Student: What is the target, and what is the starting design?

The target sequence: MVYKAAGYKLSVAQAQAWIKQATGKECPGPDIPDVLKRILKDANINWLAICGTSYEGKDTILVVRHQGEDRNSTMENCIPANERPQDKKAKGIFLEMSGLKDEEVEWVTIPDPYGDLNPWWIG

The starting binder: SEELEEEGRKVISLLEKGDEKAAREKLRKIYEKYFKKLDSKARKEKAYKLLKRLLEEAKEKYKNDPKKYKELKKRLAKLFRRVQFFGQ

Modelled complex:
Amino acid sequence: MVYKAAGYKLSVAQAQAWIKQATGKECPGPDIPDVLKRILKDANINWLAICGTSYEGKDTILVVRHQGEDRNSTMENCIPANERPQDKKAKGIFLEMSGLKDEEVEWVTIPDPYGDLNPWWIG
Amino acid sequence: SEELEEEGRKVISLLEKGDEKAAREKLRKIYEKYFKKLDSKARKEKAYKLLKRLLEEAKEKYKNDPKKYKELKKRLAKLFRRVQFFGQ
């Protein structure tokens, strides 16, 4: 049993490009999650969350659509969460806002071993 | 390993003293020495095992003060999440 988060995977470079477009400023990698959270807050967007993490050995930004406990998943065998129709609608708005292209943004599911300890796993 | 667990207890001791900056730096050094060279999956599993072991010890230590245990658990989990990104 493990908590997991699902959403849109961004590289550091993609997130920096989004911030550059939105603010006109360069953003160091470690600052990305806080800056993106501010951008979303200023736009009154509460249906996306930002998580800076490590994925496949790379520093990664997850734009989180949903998260929760999955009784059938483990850290070793995390069952992918489905990208639902409402997630695809949100993706369209997110792509327009970020300037990213559909083919550049992948839906992923990441196990969160800390989610059961702190249910506020948004960033 | 006993060495890793002893190092982890130092993070808790620093949090108990209210020195969150020092606790964060200590965890970052633990991450670099023991976790960074592992592949991503093994790194997450071992870090989580360390966290669980530390929380078991803290739960026993604060069995008569569940509010303090709950606060310590939240702070420790936040540090473990944070270190996963750029070694923060």
């Amino acid at each position: 049993m493990v908590y997991k988060a699902a959403g849109y995977k961004l590289s550091v470079a993609q997130a920096q490009a989004w911030i550059k477009q939105a603010t006109g400023k360069e953003c160091p990698g470690p600052d990305i999650p806080d800056v993106l959270k501010r951008i979303l807050k200023d736009a009154n967007i509460n249906w996306l969350a930002i998580c800076g993490t490590s994925y496949e050995g790379k520093d990664t930004i997850l734009v989180v659509r949903h998260q929760g406990e999955d009784r059938n998943s483990t850290m070793e065998n995390c069952i992918p969460a489905n990208e639902r129709p409402q997630d695809k609608k949100a993706k369209g708005i997110f792509l327009e806002m970020s300037g990213l292209k559909d083919e550049e943004v992948e839906w992923v599911t990441i196990p969160d071993p800390y989610g059961d300890l702190n249910p506020w796993w948004i960033g | 390993s006993e060495e890793l667990e002893e190092e982890g207890r130092k993070v808790i001791s620093l949090l108990e003293k209210g020195d969150e900056k020092a606790a964060r730096e200590k965890l970052r050094k633990i991450y670099e020495k023991y976790f960074k060279k592992l592949d991503s999956k093994a790194r997450k599993e071992k870090a989580y095992k360390l966290l669980k072991r530390l929380l078991e010890e803290a739960k026993e230590k604060y069995k008569n003060d569940p509010k303090k245990y709950k606060e310590l658990k939240k702070r420790l989990a936040k540090l473990f999440r944070r270190v996963q990104f750029f070694g923060q």

Tutor: The target is a DUF551 domain-containing protein from Agaricineae, possibly just one domain, and the design is an 88-residue minibinder. All structures and outcomes here come from prediction, and real binding may differ.

The binder docks mainly through helices 3 and 4. Its Y48, L51, L55, K73, A77 and F80 gather around the target's P113, Y114 and L117, while its R81 forms a salt bridge with target D112. Binder F85 and F86 cover a second patch around target P30 and D59.

Student: What happens with K44Y and F85L? Binder K44 contacts the target's S54 backbone and M75, and F85 lies against P30, P33, G52, T53, D59 and I61.

Tutor: This variant is a far better predicted binder and becomes the incumbent, the design to beat. The pose shifts. Y44 meets target T53, S54, P113 and Y114 and hydrogen-bonds to D112, L85 fits against G29, P33 and I61, and binder R24 reaches P30 and D31. Tyrosine's broad ring and leucine's smaller bulk may both help, but their effects cannot be separated.

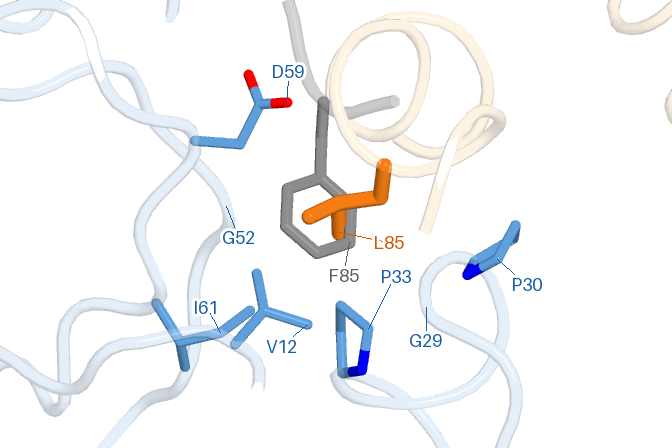
F85L near target G29, P30, P33 and I61, with the old side chain gray, the new one orange and target residues blue. Each close-up shows one of several predicted models, with close polar atoms joined by dashes; only those that persist from model to model count as bonds in the text.

Student: And S40D with K73R? Binder S40 hydrogen-bonds to target S54 and D59 beside G57 and K58, and K73 touches L117.

Tutor: The pair is predicted to impair binding severely, and no reliable pose emerges. Aspartate could repel target D59, though K73R may contribute.

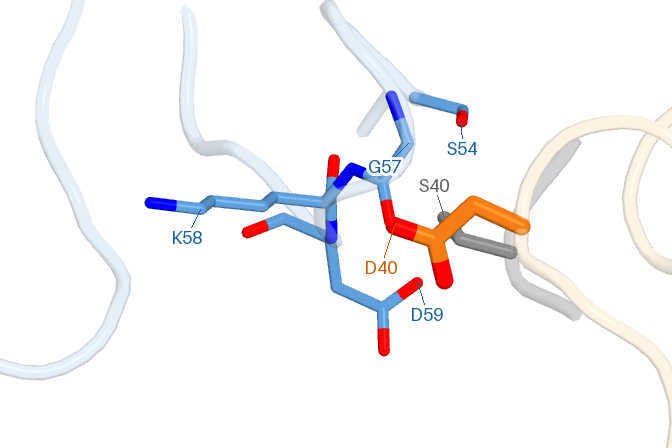
S40D, laid onto the earlier pose, near target S54, G57, K58 and D59.

Student: What about Y48F? The tyrosine rests on target P113, Y114 and L117, with a backbone hydrogen bond to Y114.

Tutor: It is predicted to improve binding, so it stays. F48 touches the same residues without that bond, and binder F80 regains contact with Y114. This greasy patch probably prefers a ring without a hydroxyl.

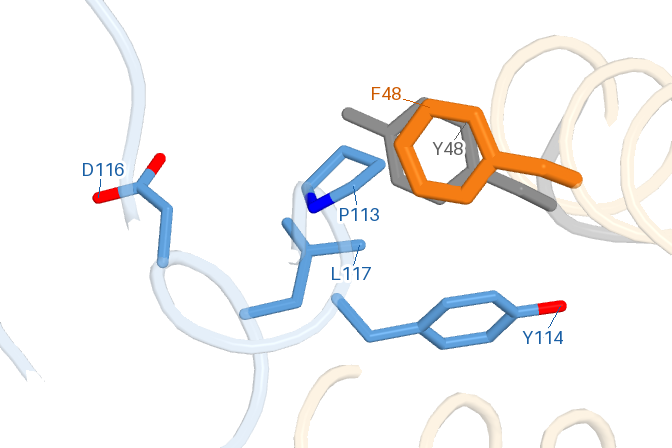
Y48F beside target P113, Y114 and L117.

Student: Now L51M and R82F. Binder L51 touches target Y114 and L117, while R82 bonds to the P30 backbone and pairs with D34.

Tutor: The result is a poorer predicted binder. M51 touches target P119 instead, and F82 only grazes P30. Both positions give up their partners, so either could be responsible.

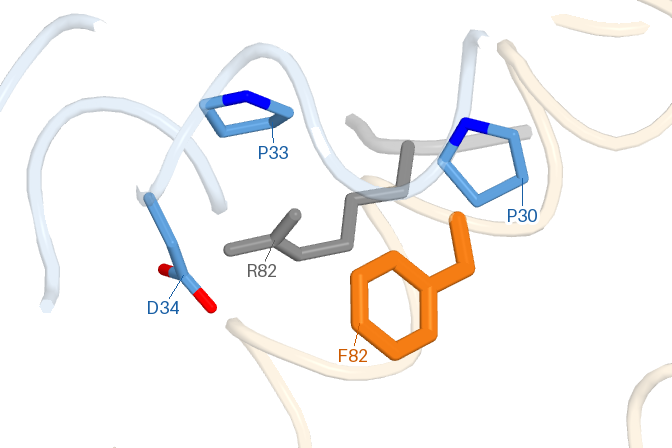
R82F near target P30, P33 and D34.

Student: Does L14Y matter? That leucine, in binder helix 1, has no lasting target contact.

Tutor: The swap is predicted to impair binding. Y14 has no lasting contact either, so the interface offers no explanation.

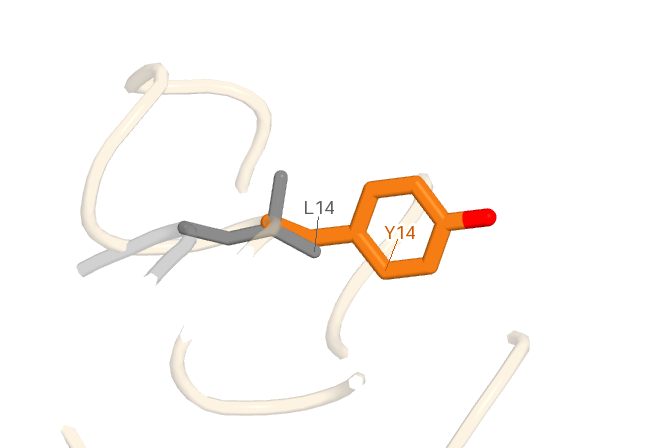
L14Y, with no target residue close enough to draw.

Student: How does S40H fare, at the serine bonded to target S54 and D59?

Tutor: It gives a much poorer predicted binder. H40 keeps those bonds, although binder R82 loses its bond to P30. The contacts explain little, but histidine may be too bulky here.

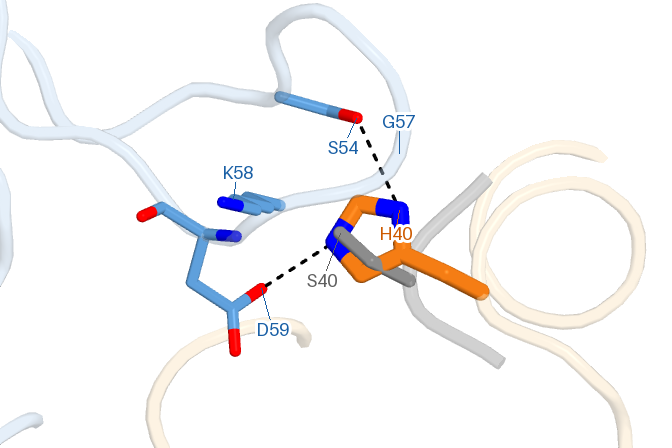
S40H among target S54, G57, K58 and D59.

Student: And L85I? In the incumbent, L85 touches target G29, P33, G52 and I61.

Tutor: This is predicted to impair binding greatly. I85 keeps G52 and I61 and adds D59, but loses G29 and P33. Isoleucine branches nearer the backbone, which probably fits this hollow less well.

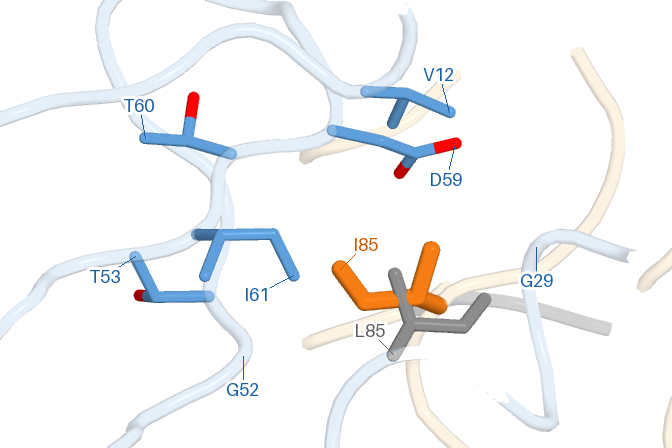
L85I near target G29, G52, D59 and I61.

Student: What of F48Y with K74T? Binder F48 sits on target P113, Y114 and L117, and K74 just brushes N118.

Tutor: The variant is a far poorer predicted binder. Y48 regains its backbone bond to Y114, and T74 still only brushes N118. Undoing Y48F plausibly costs something, but the contacts don't explain so large a drop.

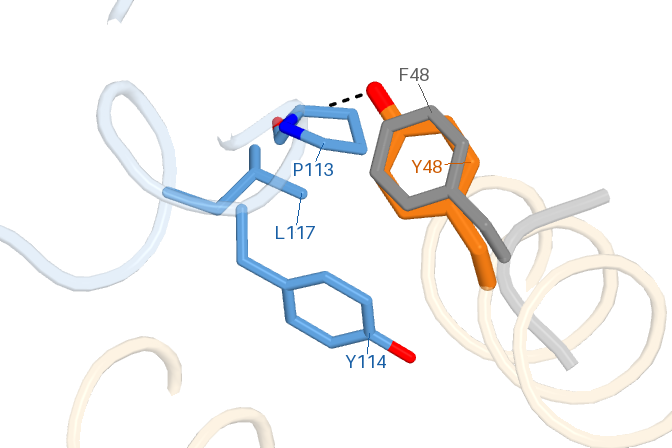
F48Y against target P113, Y114 and L117.

Student: Next come K73L and R81W. Binder K73 leans on target L117, and R81 pairs with D112 and touches Y114.

Tutor: Together they are predicted to impair binding sharply, leaving no trustworthy pose. Tryptophan cannot form the salt bridge, a possible cause, but K73L is not tested alone.

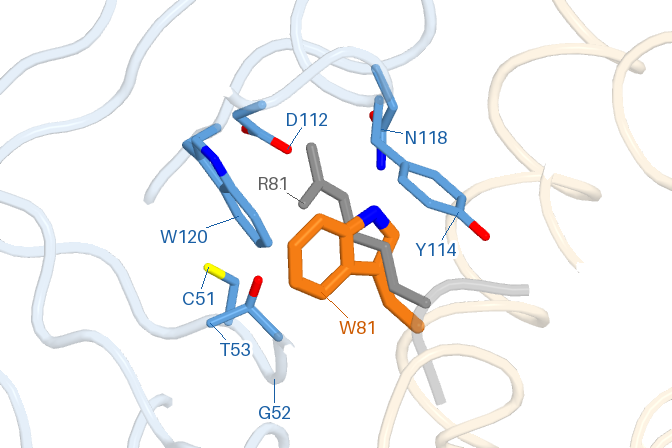
R81W, laid onto the earlier pose, near target D112, Y114, N118 and W120.

Student: And Q88H? The binder's last residue touches target V12 and hydrogen-bonds to D59.

Tutor: That makes a better predicted binder and the new incumbent. H88 keeps both contacts, lies against D59 and bonds to Q16 through its backbone, although binder R24 lets go of P30. The ring seems to add packing while preserving hydrogen bonding.

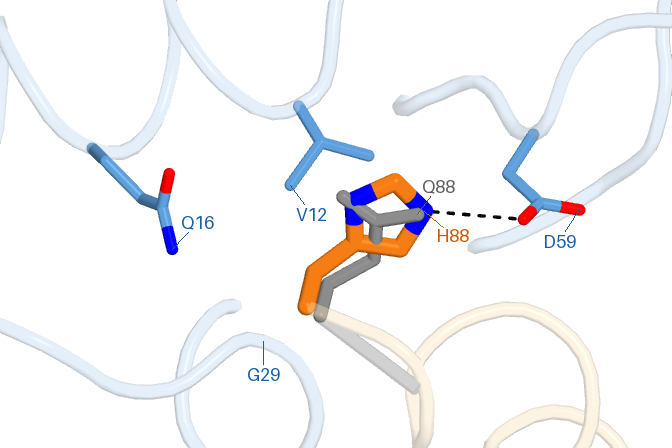
Q88H near target V12, Q16 and D59.

Student: What does Q84R do? Binder Q84 touches target T53 and hydrogen-bonds to D59.

Tutor: It is predicted to impair binding heavily. The pose shifts, R84 merely skims G52, T53, D59 and Y114, and binder R81 loses D112. Despite the acid nearby, arginine may be too long.

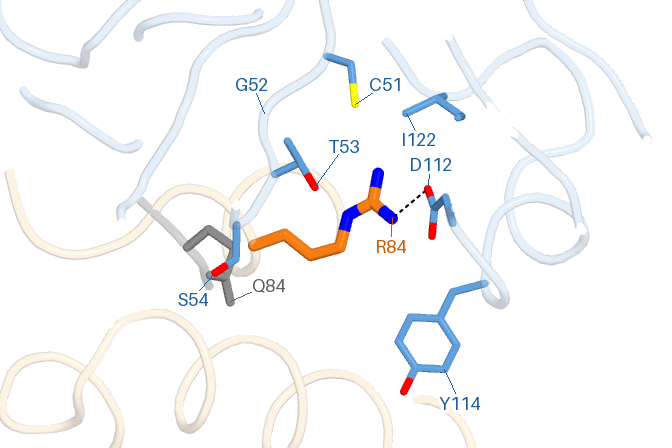
Q84R near target G52, T53, D112 and Y114.

Student: How about R24Y with S40T? Binder R24 pairs with target D31 and D34, and S40 bonds to S54 and D59.

Tutor: This is a much poorer predicted binder, with no dependable pose. Tyrosine removes a charge facing two acids, and threonine's methyl may crowd the serine's site. Either could be the cause.

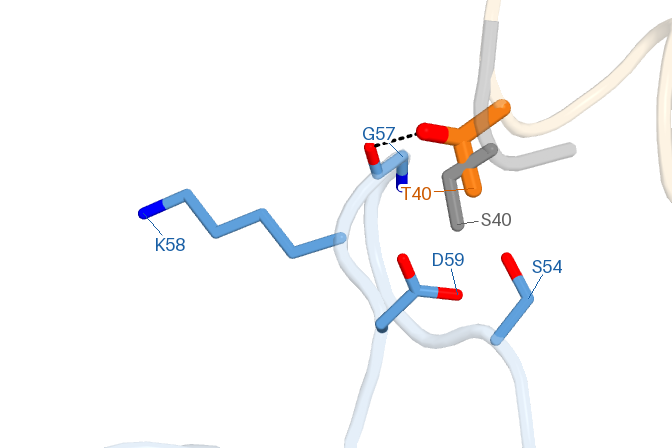
S40T near target S54, G57, K58 and D59.

Student: And A77M with H88I? Binder A77 hardly reaches target Y114 and L117, while H88 contacts V12, Q16 and D59.

Tutor: The swaps are predicted to impair binding greatly. In a shifted pose, M77 reaches L117 and P119, I88 keeps only packing against D59, and binder Y44 and F48 leave P113. Added bulk at 77 or lost hydrogen bonds at 88 could be to blame.

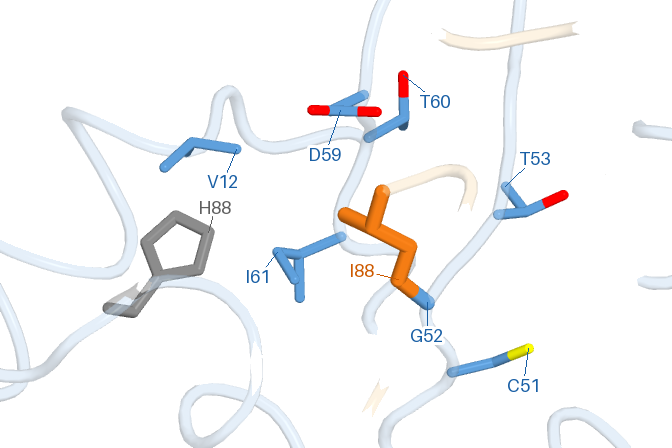
H88I, with the old binder laid onto the new pose, near target V12, D59 and I61.

Student: What about R81Y alone, replacing the arginine that contacts target D112 and Y114?

Tutor: It yields a poorer predicted binder. Y81 lies against target C51, N118 and P119 instead, which apparently does not make up for the salt bridge.

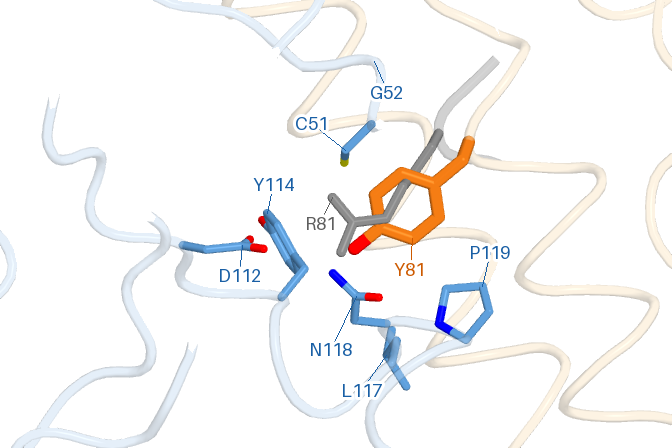
R81Y near target C51, D112, Y114, N118 and P119.

Student: And A47V with R81D? Binder A47 grazes target Y114, and R81 again starts on D112 and Y114.

Tutor: They are predicted to impair binding. V47 makes no consistent contact, while D81 pairs with target K37, touches C51 and P119 and bonds to the G52 backbone. The new salt bridge may be no substitute for the old, though A47V clouds the comparison.

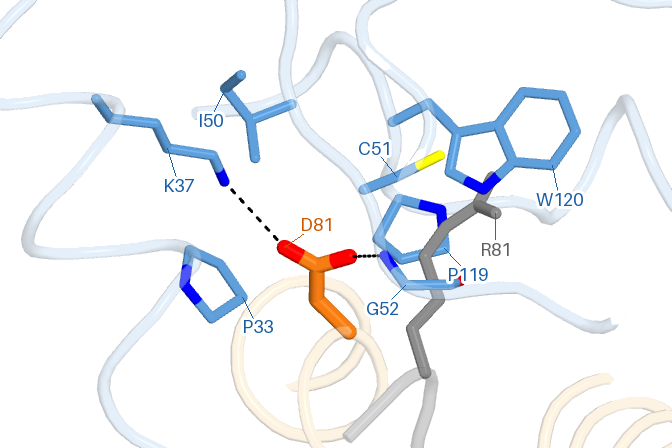
R81D near target K37, C51, G52 and P119.

Student: Then R82L and Q84N? Binder R82 engages the target's P30 backbone and D34, and Q84 contacts T53 and D59.

Tutor: This variant is a better predicted binder and takes over as incumbent. L82 settles on P33, N84 bonds to D59 and packs against it, and binder R24 returns to P30. Leucine plausibly suits the proline ring, and the shorter amide may fit more snugly, but neither is tested alone.

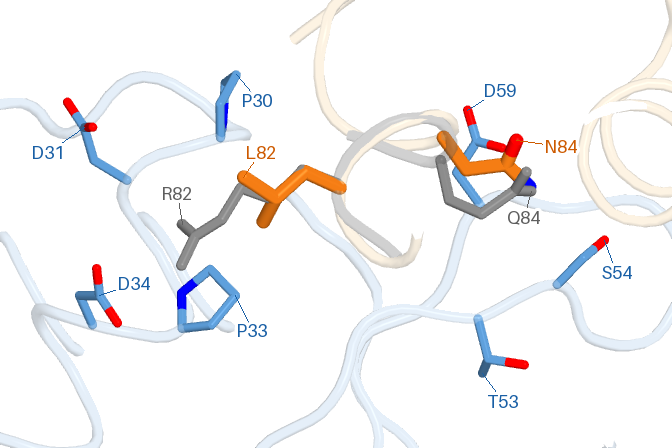
Q84N and R82L near target P30, P33, D34, T53 and D59.

Student: What happens with K78R and R81F? Binder K78 pairs with target D34, and R81 contacts D112, Y114 and W120.

Tutor: The pair is predicted to impair binding severely. The pose shifts, R78 keeps D34 but nears the positive K37, and F81 touches C51, N118, P119 and W120 without D112. Repulsion and the lost salt bridge may both count.

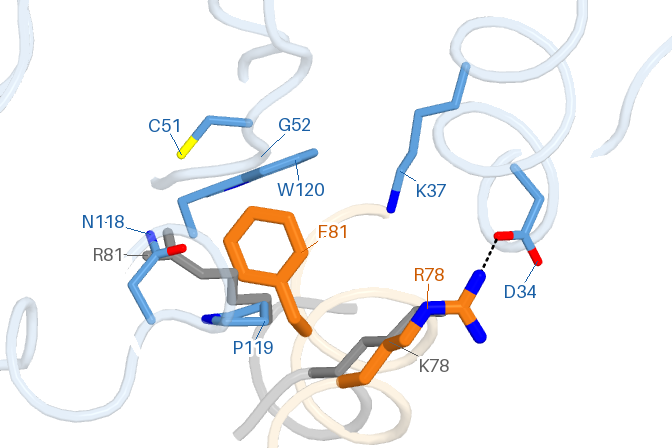
R81F and K78R near target D34, K37, C51 and W120.

Student: Which design is best overall?

Tutor: The one carrying K44Y, Y48F, R82L, Q84N, F85L and Q88H. It is a far better predicted binder than the start, with a confidently modelled interface.

Its sequence: SEELEEEGRKVISLLEKGDEKAAREKLRKIYEKYFKKLDSKARYEKAFKLLKRLLEEAKEKYKNDPKKYKELKKRLAKLFRLVNLFGH

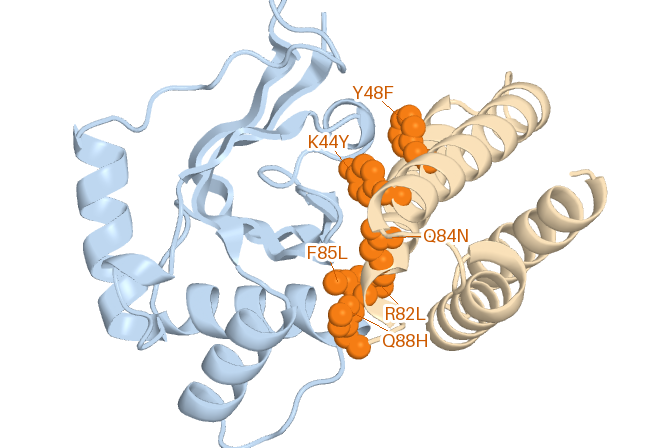
The final complex, target pale blue and binder pale orange, with side chains that differ from the start as orange spheres.

Student: So what does this target want from a binder?

Tutor: The predictions favor nonpolar cover on two patches. Binder Y44, F48, L51 and F80 surround the target's P113, Y114 and L117, while L82, L85 and F86 cover the area around P30 and P33. Phenylalanine beats tyrosine at 48, and leucine beats isoleucine at 85.

They also favor compact hydrogen-bonding residues around target D59, namely binder S40, N84 and H88, and positive partners for the other acids: R24 for D31, K78 for D34 and R81 for D112. They argue against enlarging S40, putting arginine at 84, or trading R81 for a ring or an acid, though several of those swaps appear only in pairs.